Q: The target is the bacterial Clp protease adapter protein ClpS: MSEWQQDPQHDFESHVEEDLQEPPMYKVLLHNDDYTTMDFVVEILQRVFNKSHSEAVRIMLNVHHNGIGVCGIYPAEVAETKVAMVHHLARQNGYPLRCSMEEA

The starting nanobody is: QVQLQESGGGLVQPGGSLRLSCTASESISNFFLMGWYRQISGKERELVARIFSGSGSTDYSDSVKGRFTITRDNTKNTVYLQMNSLKRGDTAVYYCNALKLSGDTVENIWGQGTQVTVSS

This is the structural model for those sequences.
């Protein structure tokens, strides 16, 4: 067998194929608006995205100053869950905060 | 399943004070927020005050700013609403509210409510 007979060992371990099998990853993004408070955004980043306080403040400032900030990068299903959680928390608190995802 | 128990409601004269308490059946340090809403008869439930677990920041409706104060005691799993300078318009059922993150879900938890009546 010296290499994976249909077995890919002699394809130099065929590791490129394994890399190509990784799931697509998605950025989760927060968007600035005129109504959601900075403290609420920091709370979202700490509690939904597990950011430290200093990292959460940095991302919140990116959202405020640049209009958009990256909260994290996840597989599609996890990213979808994060987006839904942010929207649920925001709407329960009367905020129009928008969260989206795009392929990284 | 988390339960919230309110106490401290009652009858008070205008200008008086009350302190509401809300005790959770589990640790509140990991909740997203806790707060108080009220329902004035014939109206929809409205925010009174809330406190965020991570930052400790507070938020108040305009109608209560300067008169009401929300505080938290994590060791007792309790939030308090100190209500000063009460007005007849503060008469309502006051509900404790909590948002808890459980893995991939958001759990919205309400107490049973406590009546506050401001009357001379």
């Amino acid at each position: 067998m010296s290499e994976w007979q249909q077995d890919p060992q002699h394809d130099f371990e065929s590791h490129v194929e394994e890399d190509l099998q990784e799931p697509p990853m998605y950025k989760v993004l927060l968007h600035n608006d005129d109504y959601t408070t900075m403290d609420f955004v920091v709370e979202i980043l700490q509690r939904v995205f597990n950011k430290s306080h200093s990292e959460a403040v940095r991302i919140m400032l990116n959202v405020h100053h640049n209009g958009i900030g990256v909260c994290g990068i996840y597989p599609a299903e996890v990213a979808e869950t994060k987006v839904a959680m942010v929207h649920h928390l925001a709407r329960q608190n009367g905020y129009p905060l928008r969260c989206s995802m795009e392929e990284a | 399943q988390v339960q919230l128990q309110e106490s401290g409601g009652g009858l008070v004269q205008p200008g008086g004070s009350l302190r509401l308490s809300c005790t959770a059946s589990e640790s509140i340090s990991n909740f997203f927020l806790m707060g108080w809403y009220r329902q004035i008869s014939g109206k929809e439930r409205e925010l009174v005050a809330r406190i965020f677990s991570g930052s400790g920041s507070t938020d108040y409706s305009d109608s209560v700013k300067g008169r009401f104060t929300i505080t938290r005691d994590n060791t007792k799993n309790t939030v308090y609403l100190q209500m000063n300078s009460l007005k007849r318009g503060d008469t309502a059922v006051y509900y404790c509210n909590a948002l808890k993150l459980s893995g991939d879900t958001v759990e919205n938890i309400w107490g049973q409510g406590t009546q506050v009546t401001v009357s001379s």

How does it sit?

A: Nothing here has been made or tested; structures and binding effects alike are predictions. Numbering is sequential along each chain. Nanobody F32 rests against ClpS F40, E43, I44, R47 and L89. CDR2 gathers around ClpS E43, while CDR3 lies along the target helix bearing H88, L89, Q92 and N93.

Q: Nanobody S53, in CDR2, makes a backbone hydrogen bond to ClpS E43. Is the mutation S53H bad news for predicted binding?

A: Yes, very bad news. No reliable pose emerges, and the contacts don't explain why.

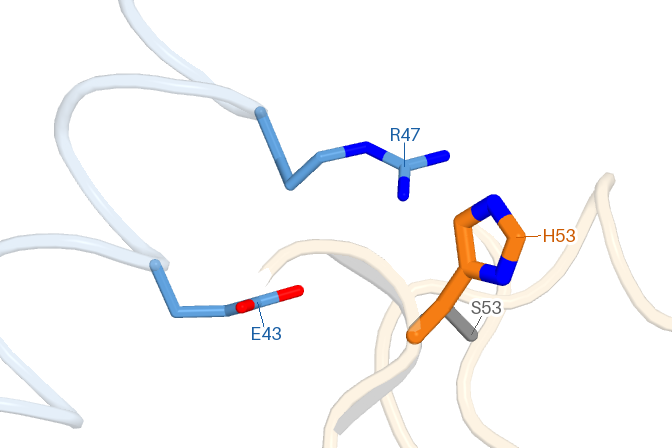
S53H overlaid on the earlier pose, with the old side chain gray, the new one orange and ClpS E43 and R47 blue. These views use one predicted model apiece and draw its polar contacts as dashes; the text counts only contacts that most of the models share.

Q: Neighboring F52 lies against ClpS F40 and E43. Does F52K retain less predicted affinity than the starting design?

A: Yes, far less, and its placement is uncertain. A flexible, charged lysine probably cannot replace the ring's packing.

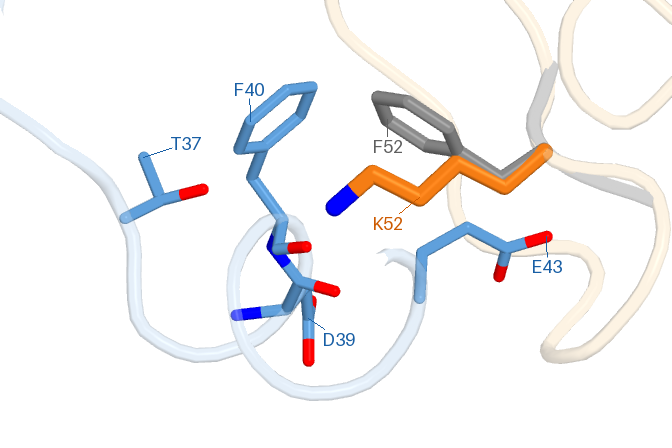
F52K on the earlier pose, with ClpS T37, D39, F40 and E43.

Q: L99, in CDR3, only grazes ClpS L89, Q92 and N93. Does L99Q lose or gain modelled affinity?

A: It gains, and becomes the current lead. Glutamine hydrogen-bonds to ClpS N93, and nanobody L101 picks up packing against target M85. An amide seems to suit this polar spot.

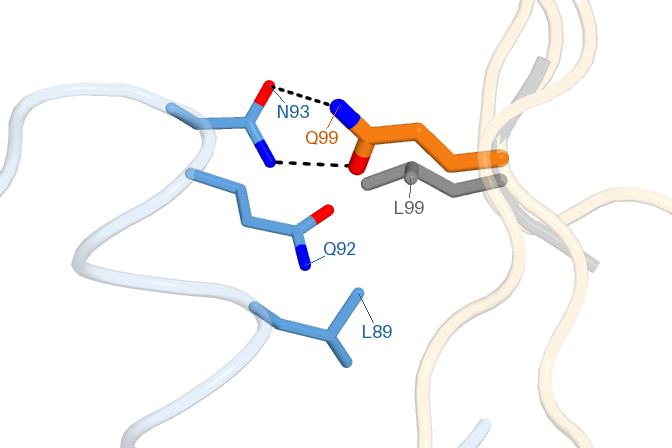
L99Q with ClpS L89, Q92 and N93.

Q: With Q99 now bonded to ClpS N93, is Q99E expected to weaken or strengthen the grip?

A: Weaken it greatly, leaving no dependable pose. Glutamate has a similar shape, so its charge or inability to donate a hydrogen bond is the likely cause.

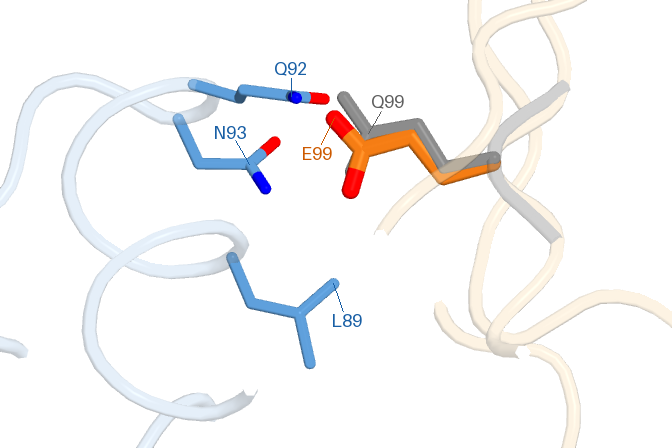
Q99E on the earlier pose, with ClpS L89, Q92 and N93.

Q: G54, in CDR2, has a backbone hydrogen bond to ClpS E43. Consider G54P. Does it raise, lower or preserve computed binding?

A: Lowers it sharply, with no clear placement. Proline lacks a backbone NH and stiffens the loop, either of which could break that bond.

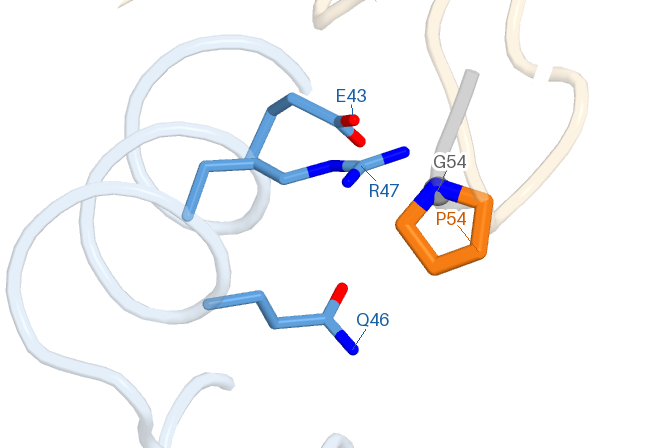
G54P on the earlier pose, with ClpS E43, Q46 and R47.

Q: In the current lead, S53 just brushes ClpS E43 and R47. What's the predicted outcome of S53I?

A: A large improvement, carried forward with L99Q. Isoleucine brushes the same residues. Nanobody N108 gains packing against target Q92, while nanobody R50 loses packing against target N93 and Y95 and its bond to the N93 backbone. These shifts don't readily explain the gain.

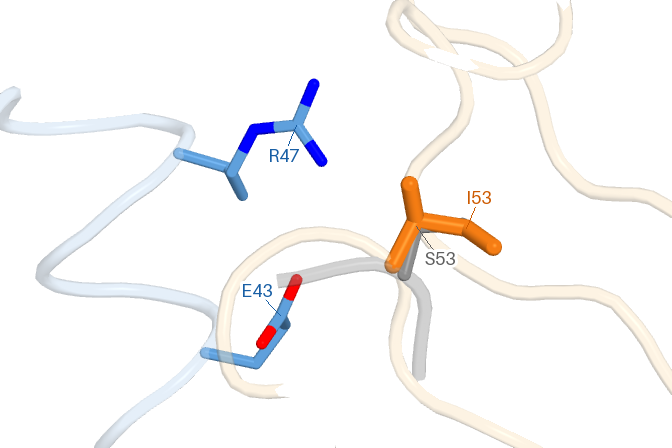
S53I with ClpS E43 and R47.

Q: Is G54I, replacing the glycine bonded to ClpS E43, bad news for modelled binding?

A: Neither good nor bad, so glycine stays. Isoleucine keeps the backbone bond and leans on ClpS Q46 and R47, and nanobody I53 gains a backbone bond to target E43, all without evident benefit.

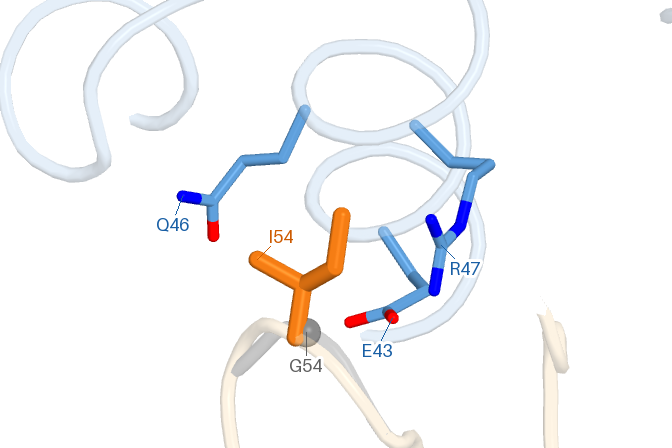
G54I with ClpS E43, Q46 and R47.

Q: L33, in CDR1, scarcely reaches ClpS N93. Does L33N retain less predicted affinity than the current lead?

A: Yes, much less, with no trustworthy pose. Having so little target contact, leucine may instead support the nanobody's own loops.

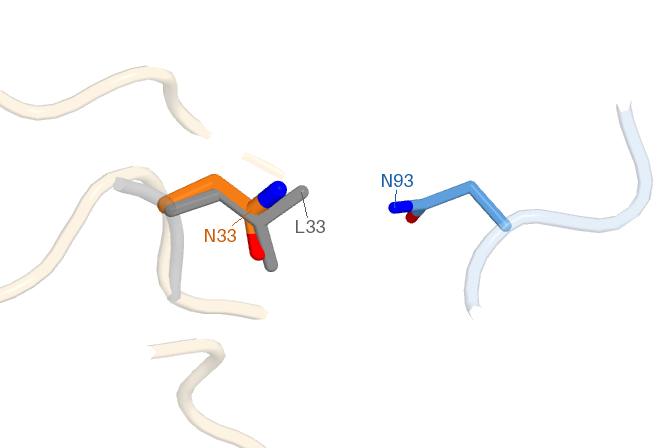
L33N on the earlier pose, with ClpS N93.

Q: F52 now rests on ClpS D39, F40 and E43. Does F52E lose or gain computed affinity?

A: It loses heavily. The nanobody docks differently, with glutamate against ClpS A84 and hydrogen-bonded to H87. The target's acidic D39 and E43 probably repel it from the original site.

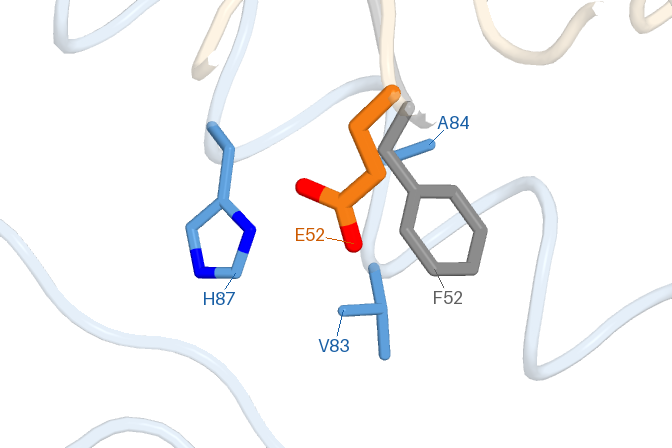
F52E with ClpS V83, A84 and H87, the old binder overlaid on the new pose.

Q: F31, in CDR1, has a backbone hydrogen bond to ClpS R47. Does F31Q weaken or strengthen the predicted grip?

A: Weakens it considerably. The bond survives, though nanobody N108 loses its packing against target Q92. That seems too little to explain the drop; perhaps the ring helps shape CDR1.

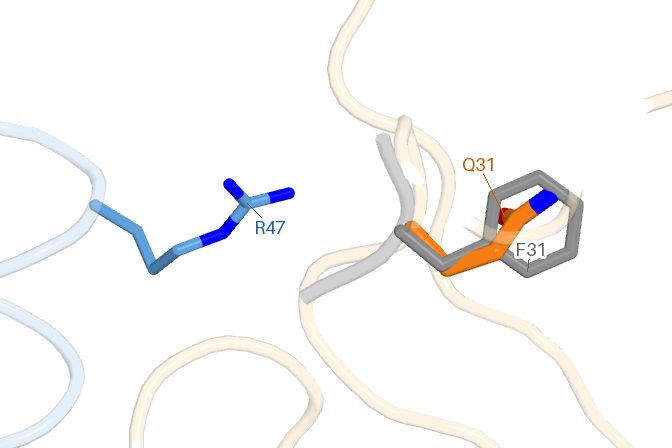
F31Q with ClpS R47.

Q: Consider G54E, at the glycine whose backbone meets ClpS E43. Does it raise, lower or preserve expected binding?

A: Lowers it steeply, and the pose is unresolved. An acid beside the target's E43 plausibly causes repulsion.

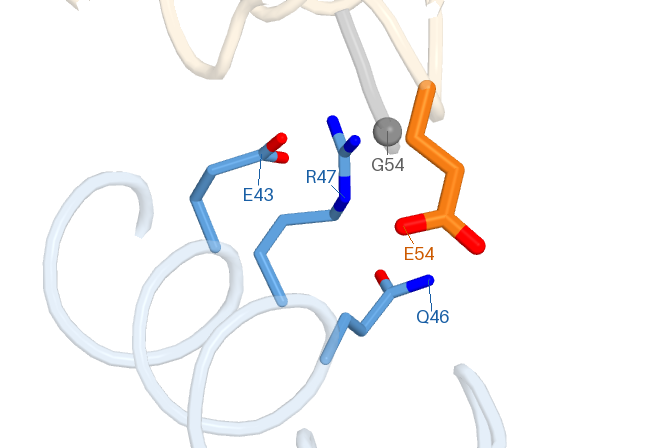
G54E on the earlier pose, with ClpS E43, Q46 and R47.

Q: At that same backbone contact, what's the modelled outcome of G54R?

A: A reduction. Arginine lies against ClpS R47, likely bringing two positive charges too close. Nanobody N30 gains a backbone bond to that residue, but F52 and S57 lose packing against target D39, and S55 loses its backbone bond to target E43.

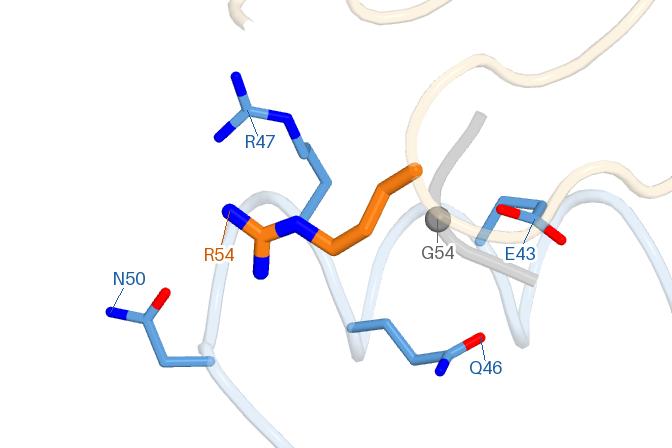
G54R with ClpS E43, Q46, R47 and N50.

Q: N108, in CDR3, sits against ClpS Q92. Is N108T bad news for predicted binding?

A: Yes, it's bad news. Threonine only skims ClpS H88 and Q92, perhaps for lack of reach. Nanobody R50 and Q99 gain packing against target N93 and L89 respectively, while F52 loses its packing against target D39.

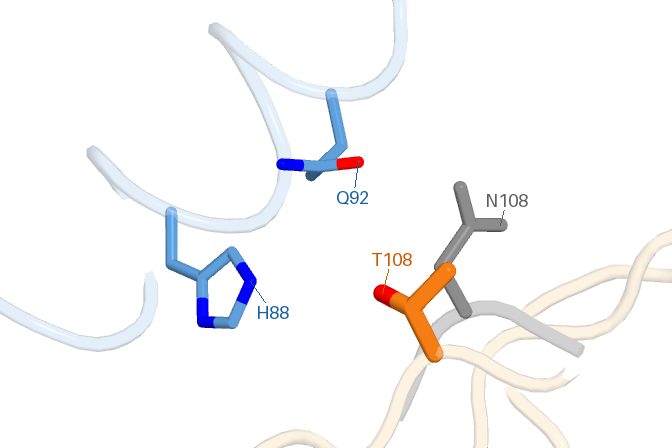
N108T with ClpS H88 and Q92.

Q: Q99 hydrogen-bonds to ClpS N93. Does the reversion Q99L retain less computed affinity than the current lead?

A: Yes, far less. Leucine rests against ClpS Q92 but cannot form that bond, suggesting the amide still matters with I53 present.

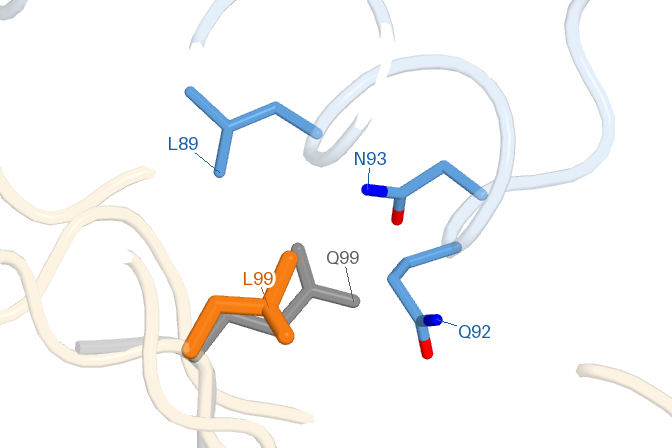
Q99L with ClpS L89, Q92 and N93.

Q: S55, in CDR2, hydrogen-bonds to ClpS E43 through both backbone and side chain. Does S55D lose or gain predicted affinity?

A: It loses a great deal, with no convincing pose. Swapping a hydroxyl donor for a negative charge probably turns attraction into repulsion.

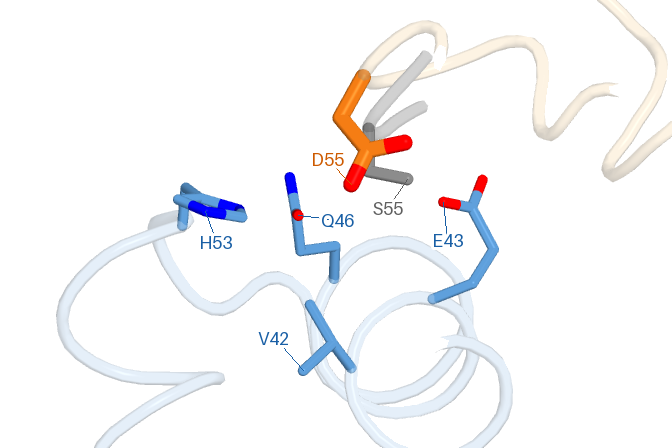
S55D on the earlier pose, with ClpS V42, E43, Q46 and H53.

Q: L101, in CDR3, nestles against ClpS R47 and L89. Does L101W weaken or strengthen the modelled grip?

A: Weakens it severely, and the design cannot be placed reliably. Tryptophan may be too bulky for this space between two target helices.

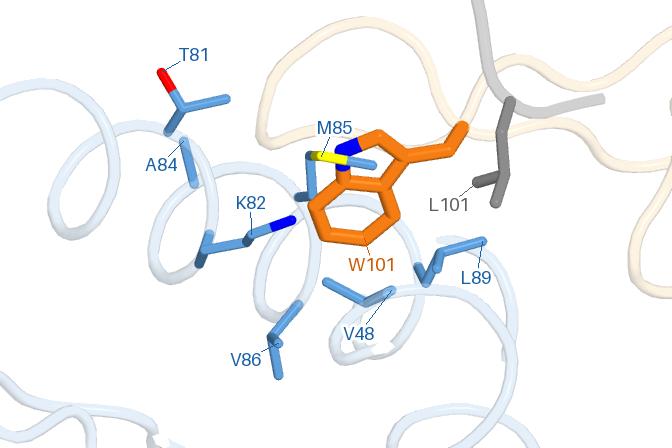
L101W on the earlier pose, with ClpS residues including V48, M85 and L89.

Q: G103, also in CDR3, lightly contacts ClpS M85. Consider G103A. Does it raise, lower or preserve predicted binding?

A: Roughly preserves it, and the current lead stays. Alanine only grazes ClpS T81 and M85, so its methyl group apparently adds little.

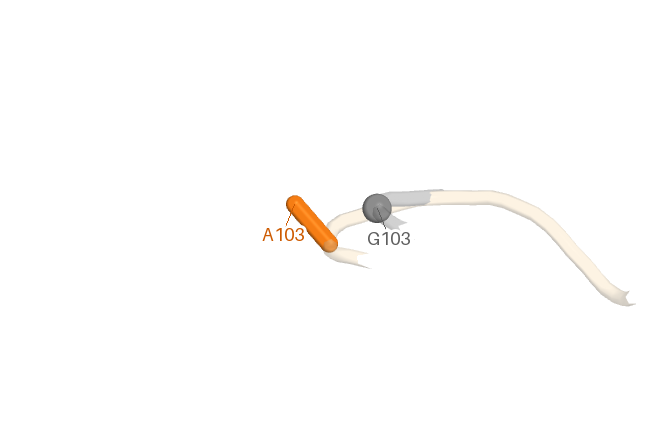
G103A, with no ClpS residue near enough to draw.

Q: F52 lies across ClpS D39, F40 and E43. What's the computed outcome of F52Y?

A: A large reduction, with no settled pose. Tyrosine adds only a hydroxyl, which suggests the site is too snug for it or would bury it without a partner.

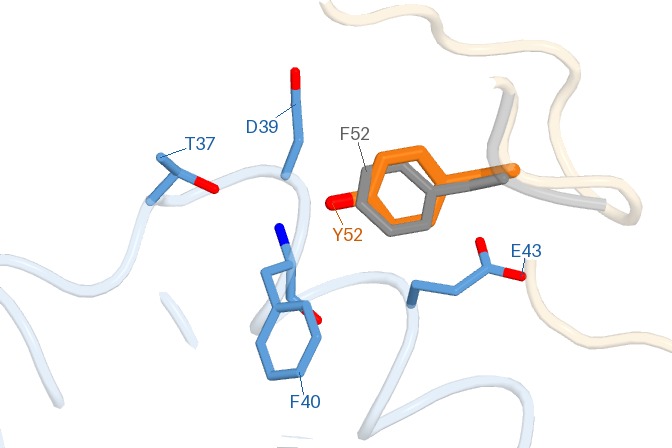
F52Y on the earlier pose, with ClpS T37, D39, F40 and E43.

Q: Which design is best overall?

A: The one carrying L99Q and S53I, which has a confidently modelled interface and is predicted to bind far better than the start: QVQLQESGGGLVQPGGSLRLSCTASESISNFFLMGWYRQISGKERELVARIFIGSGSTDYSDSVKGRFTITRDNTKNTVYLQMNSLKRGDTAVYYCNAQKLSGDTVENIWGQGTQVTVSS

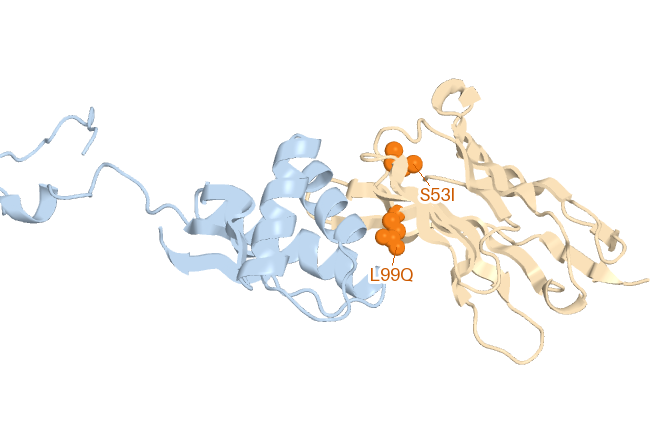
The final complex, with ClpS pale blue, the nanobody pale orange and its Q99 and I53 side chains as orange spheres.

Q: What does ClpS want from a binder?

A: The predictions favor hydrophobic packing flanked by hydrogen bonds. Nanobody F32, F52, L101 and V106 cover the surface around ClpS F40 and L89, although F32 and V106 are never varied. G54 and S55 bond to ClpS E43, the CDR1 backbone meets ClpS R47, and R50 and the neutral amide of Q99 engage ClpS N93.

They also favor isoleucine at nanobody position 53, asparagine over threonine at 108, and keeping F31 and L33 hydrophobic despite their sparse side-chain contacts with the target. They disfavor acids at 52, 54, 55 and 99, lysine or even tyrosine at 52, histidine at 53, proline or arginine at 54, and tryptophan at 101.